# Designing a nanobody against a PfkB family kinase

The target was a PfkB family carbohydrate kinase from Bacillota, possibly a single domain of it.

Target sequence: MYYTITLNPAVDMLTKASNFSLGKLNRTQEAKYVVGGKGINISILLNNIGEKTKALGFVAGFTGYFIKSELDKLDIEHDFVETLGTTRINMKLTTDTETEINGQSSDVNSENISEFFEKLDVLTTEDVVFLSGNVIAGMEL

Starting nanobody: QVQLVESGGGLVQAGGSLRLSCAASGSDLDKNIVGWYRQAPGKQRELVAAILSRRRIIYADSVKGRFTLSRDNAKNTVYLQMNSLKPEDTAVYYCNVQLLDEYWGQGTQVTVSS

Every structure and outcome described here was predicted by computation, and none was measured.

## CDR2 and CDR3 at the hydrophobic face

The first candidate carried R54P in the binder's CDR2 (residues are numbered sequentially along each chain, not by an antibody scheme). The original arginine only grazed target D121. The candidate ranked better, and P54 entered the working design.

The proline packed against target F117, and the pose shifted. Binder R56 gained a hydrogen bond to the backbone of target L120 and contact with M139 and L141, but stopped packing on L123. Binder S53 lost its hydrogen bond to target D121. A compact nonpolar ring probably suited the aromatic F117, and proline may also have stiffened the loop.

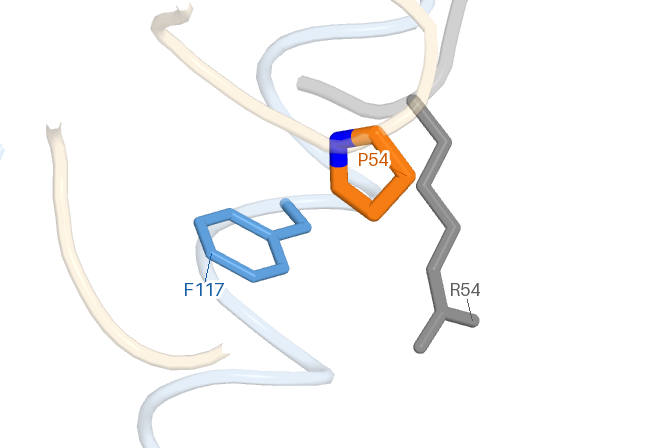
The R54P edit beside target F117, with the old side chain in gray, the new one in orange and target residues in blue. Each close-up shows one of several predicted models, with close polar atoms joined by dashes; the text goes by what most predictions agree on, which may be fewer bonds.

In CDR3, binder Q98 lay against target L7 and hydrogen-bonded to S132. The edit Q98R ranked worse and was dropped. Arginine kept both interactions and also reached target L131, while binder R56 lost touch with target M139. The added contact may not have repaid the cost of placing a charge among leucines.

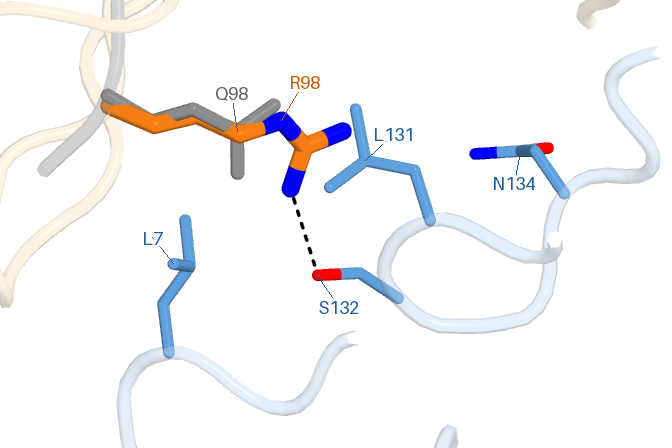
The Q98R edit with target L7, L131, S132 and N134.

Next came S53M, which lengthened a small CDR2 residue resting on target F117. This candidate ranked far worse, and no reliable binding pose emerged. With no new contacts to inspect, the reason is a guess, but there may have been too little room for methionine between the loop and the target helix.

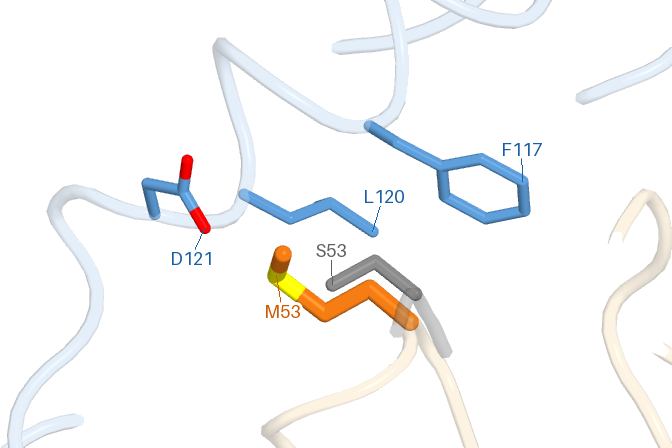
The S53M edit with target F117, L120 and D121.

Binder R56 hydrogen-bonded to the backbone of target L120, D121 and L123, and lay against L120, D121, M139 and L141. Replacing it through R56F left the ranking about the same, so the working design kept arginine.

Phenylalanine gave up the hydrogen bonds and rested on target L123, T124 and M139. Elsewhere, binder L52 gained contact with target L131, while binder I33 and Y59 lost theirs with target F116 and E140, respectively. Nonpolar packing apparently made up for the missing polar interactions.

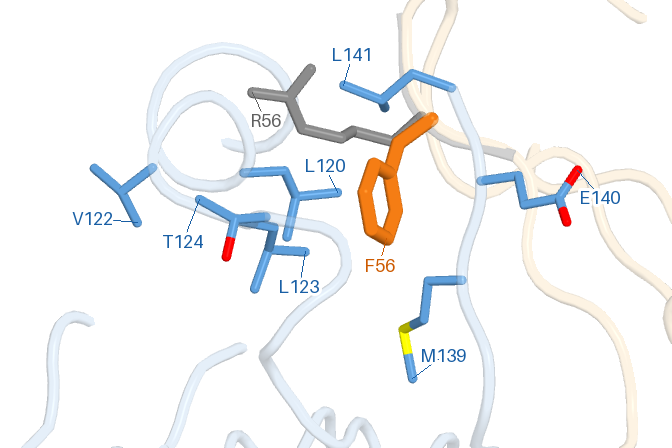
The R56F edit with target L120, V122, L123, T124, M139, E140 and L141.

The edit L99W put the largest aromatic side chain in place of a CDR3 leucine that sat among target L7, F58, I113 and F117. The result ranked far worse. The complex could not be modelled with confidence, plausibly because the rigid indole did not fit a hollow that leucine already filled.

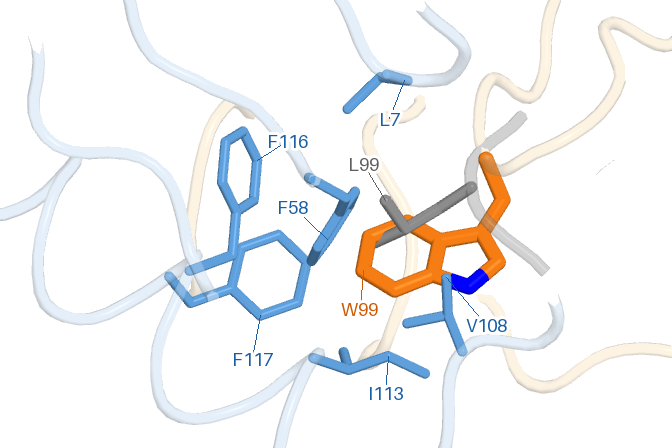
The L99W edit with target L7, F58, V108, I113, F116 and F117.

L99Y tried a smaller aromatic residue in the same hydrophobic cluster. It too ranked far worse and yielded no dependable pose, so L99 stayed. Burying a hydroxyl could have added a penalty, but shape is the simpler explanation for both edits: the site seemed to prefer a branched aliphatic side chain to a large, flat ring.

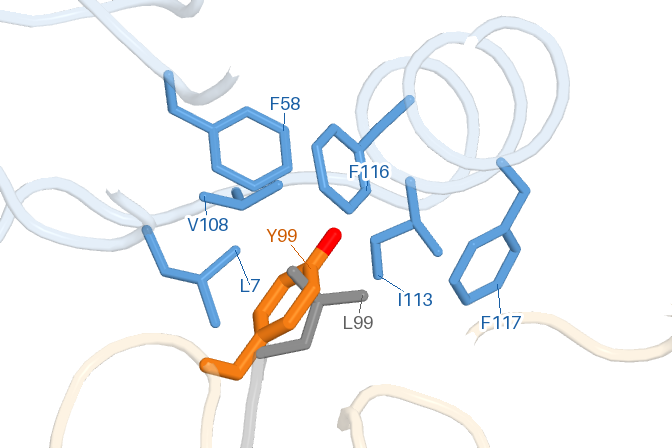
The L99Y edit with target L7, F58, V108, I113, F116 and F117.

## CDR2 and the target's C-terminal stretch

With R56D, a short acid replaced the arginine that bonded to the backbone around target D121 and reached M139 and L141. The candidate ranked far worse, and its placement on the target was uncertain.

Aspartate cannot donate hydrogen bonds to backbone carbonyls, offers little nonpolar surface, and might be repelled by target D121. Since phenylalanine had been tolerated, a positive charge was evidently not essential. The position more likely needed a side chain large enough to pack, without a negative charge.

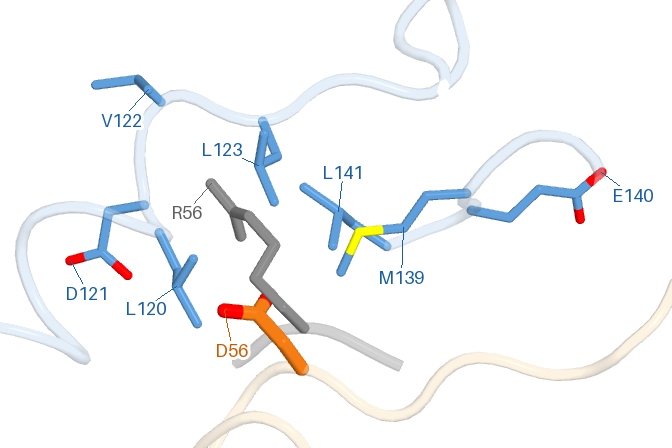
The R56D edit with target L120, D121, V122, L123, M139, E140 and L141.

Further along CDR2, I58Y enlarged a residue that touched target I136 and M139. It ranked worse, and the working design was unchanged. Tyrosine held on to I136 but not M139. Binder L52 picked up both of those target residues and binder K31 reached target I113, while binder I33 lost target F116. This reshuffling suggested that the ring was accommodated at some cost to the overall fit.

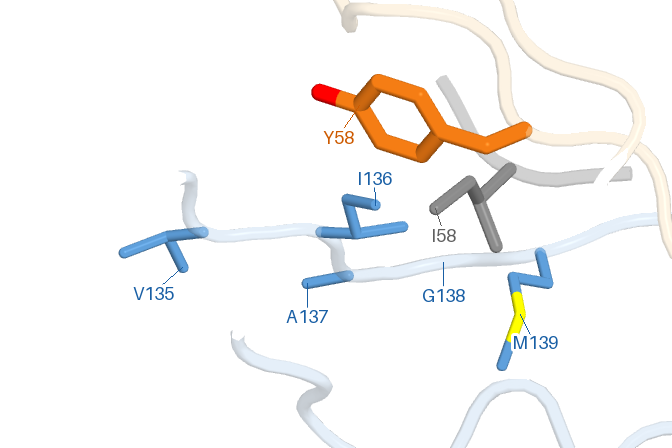
The I58Y edit with target V135, I136, A137, G138 and M139.

## The margin of CDR3

Binder D101 had no lasting contact with the target. The candidate that removed its side chain, D101G, ranked better and became the working design.

Glycine made no stable contact either, and some interactions disappeared: binder R56 with target M139, binder Y59 with target E140, and the backbone hydrogen bond between binder I57 and target E140. The contacts therefore did not explain the gain. Added freedom in CDR3 or the removal of a negative charge might have contributed.

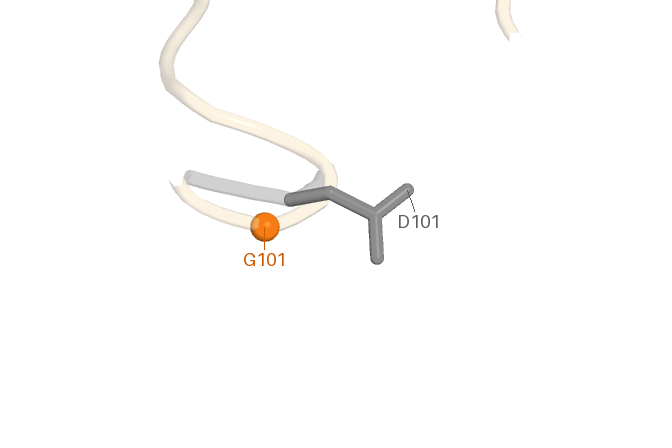
The D101G edit, with no target residue near enough to be drawn.

## CDR2 between target helix and strand

The edit R55E reversed the charge of a binder residue that formed a salt bridge with target D121. This candidate ranked worse and was set aside.

The glutamate merely brushed target L141, and neighbouring binder R56 lost its packing on target L120 and its hydrogen bond to the L123 backbone. Contacts appeared between binder Y59 and target E140, and between binder K64 and target A137 and G138. These presumably could not offset turning an attractive charge pair into a repulsive one.

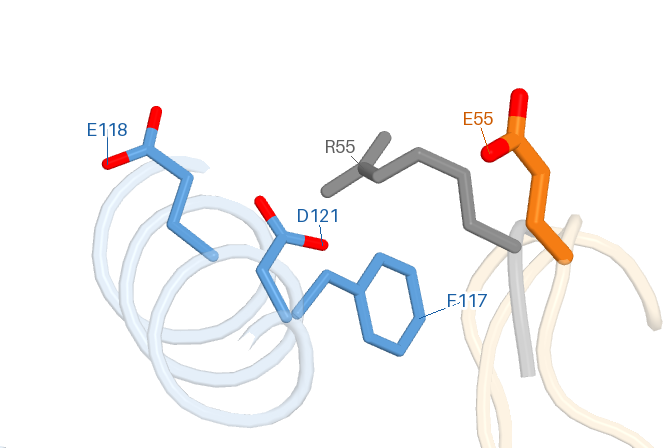
The R55E edit with target F117, E118 and D121.

By this stage, binder I58 rested on target V129. I58G stripped away its side chain altogether. The candidate ranked far better, and G58 was carried forward.

Glycine itself made only glancing contact with target I136, A137 and M139, but its surroundings changed. Binder L47, in the framework, gained a backbone hydrogen bond to target N134, binder L52 packed on target I136, and binder I57 recovered its backbone bond with target E140. Binder R56 lost its packing on target L120.

A side chain at position 58 had probably kept this stretch of the target from settling against the nanobody. That reading fits both edits at the position, since the bulkier tyrosine had ranked worse.

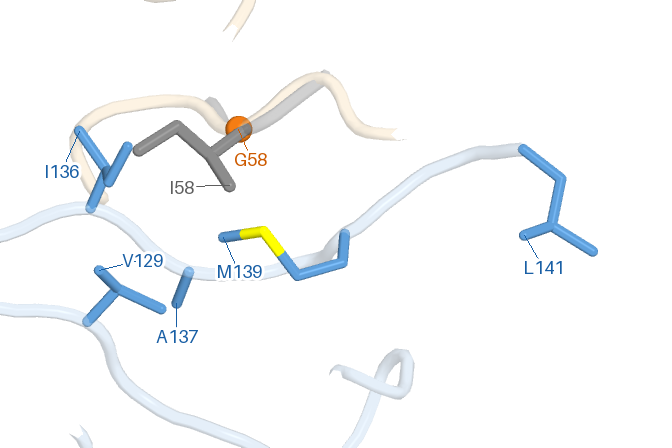
The I58G edit with target V129, I136, A137, M139 and L141.

## Side chains around the hydrophobic core

L100Q introduced a polar amide where a CDR3 leucine leaned on target I113. The ranking hardly moved, and leucine was retained. Glutamine touched the same isoleucine, which suggested a partly exposed position where a few side-chain carbons were enough.

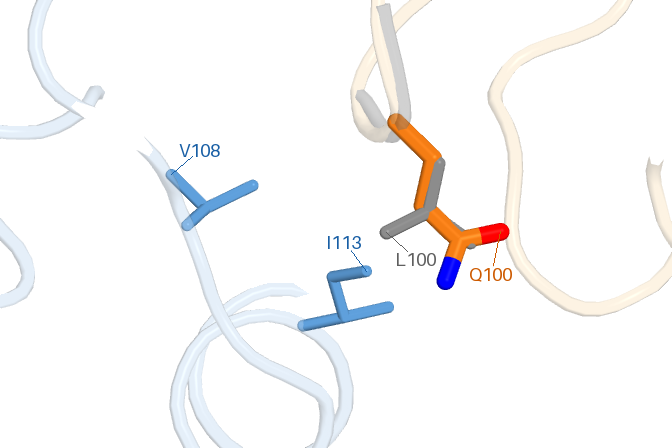
The L100Q edit with target V108 and I113.

Binder L52 packed against target I5, V129 and I136. Moving its branch point with L52I gave a candidate that ranked about level with the working design and was not adopted. Isoleucine kept V129 but exchanged I5 and I136 for L120. Binder S53 also gained target L120, and binder R56 lost target L141. The patch seemed broad enough to accept either isomer.

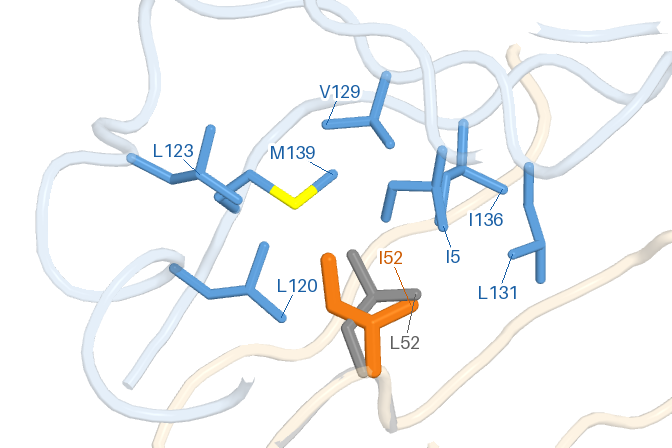
The L52I edit with target I5, L120, L123, V129, L131, I136 and M139.

## Backbone pairing along CDR2

Y59F removed the hydroxyl from a binder residue that shared a backbone hydrogen bond with target A137 and lay against E140. It ranked neither clearly better nor worse, so tyrosine remained. Phenylalanine preserved the backbone bond but lost the E140 contact, implying that the hydroxyl and that contact added little.

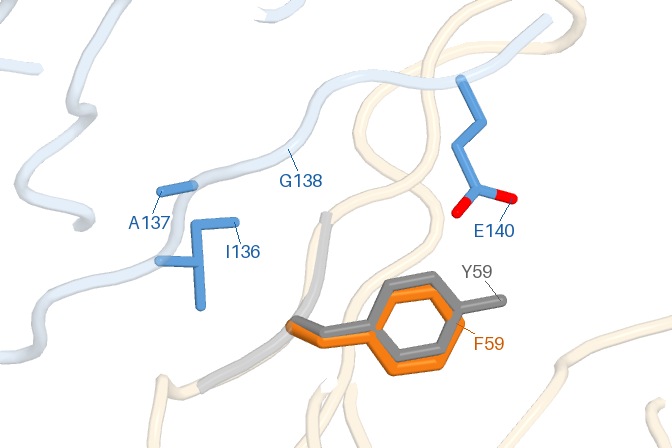
The Y59F edit with target I136, A137, G138 and E140.

The edit I57V shortened a binder residue whose link to the target was a backbone hydrogen bond with E140. Again the ranking was essentially unchanged, and the edit was not kept. Valine made the same bond, as might be expected when one strand-favoring residue replaces another in a main-chain interaction.

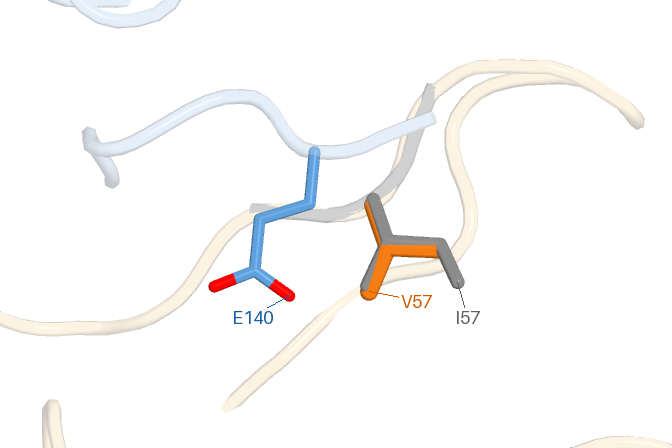
The I57V edit with target E140.

## What the target wants from a binder

The best design combined R54P, D101G and I58G. It ranked far better than the starting nanobody, and its interface was predicted with confidence.

Final nanobody: QVQLVESGGGLVQAGGSLRLSCAASGSDLDKNIVGWYRQAPGKQRELVAAILSPRRIGYADSVKGRFTLSRDNAKNTVYLQMNSLKPEDTAVYYCNVQLLGEYWGQGTQVTVSS

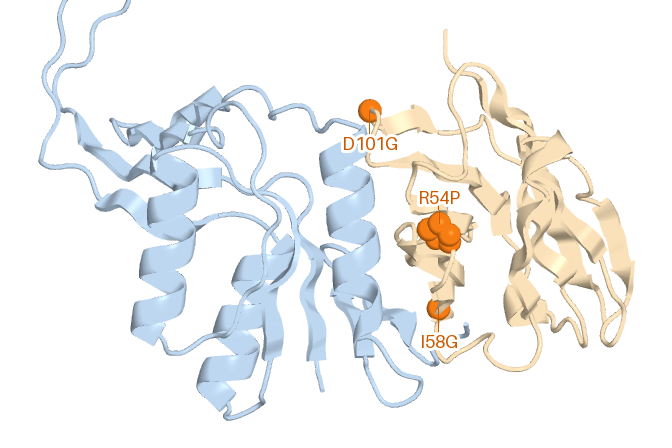
The whole final complex, with the target in pale blue, the binder in pale orange and the side chains that differ from the start as orange spheres.

The predictions favor a binder that covers the target's hydrophobic face with closely fitting side chains. Binder L99 sat among target L7, F58, I113 and F117, while binder I33, L47 and L52 covered the adjoining surface, including target F116, V129, L131 and I136. Position 52 accepted leucine or isoleucine, and position 100 tolerated a polar residue. Against target F117, the models favor compact residues, with serine at binder position 53 and proline at 54.

Near target D121, they favor a positive charge at binder position 55 and a large side chain at 56, either arginine or phenylalanine. Along the target's C-terminal stretch, they favor backbone hydrogen bonds from binder positions 47, 57 and 59, with glycine at 58 apparently making room. Glycine was also preferred to aspartate at 101, for reasons that remained unclear.

The edits to avoid, by these predictions, are large aromatics at binder positions 99 and 58, a long side chain at 53, acids at 55 or 56, and arginine at 98.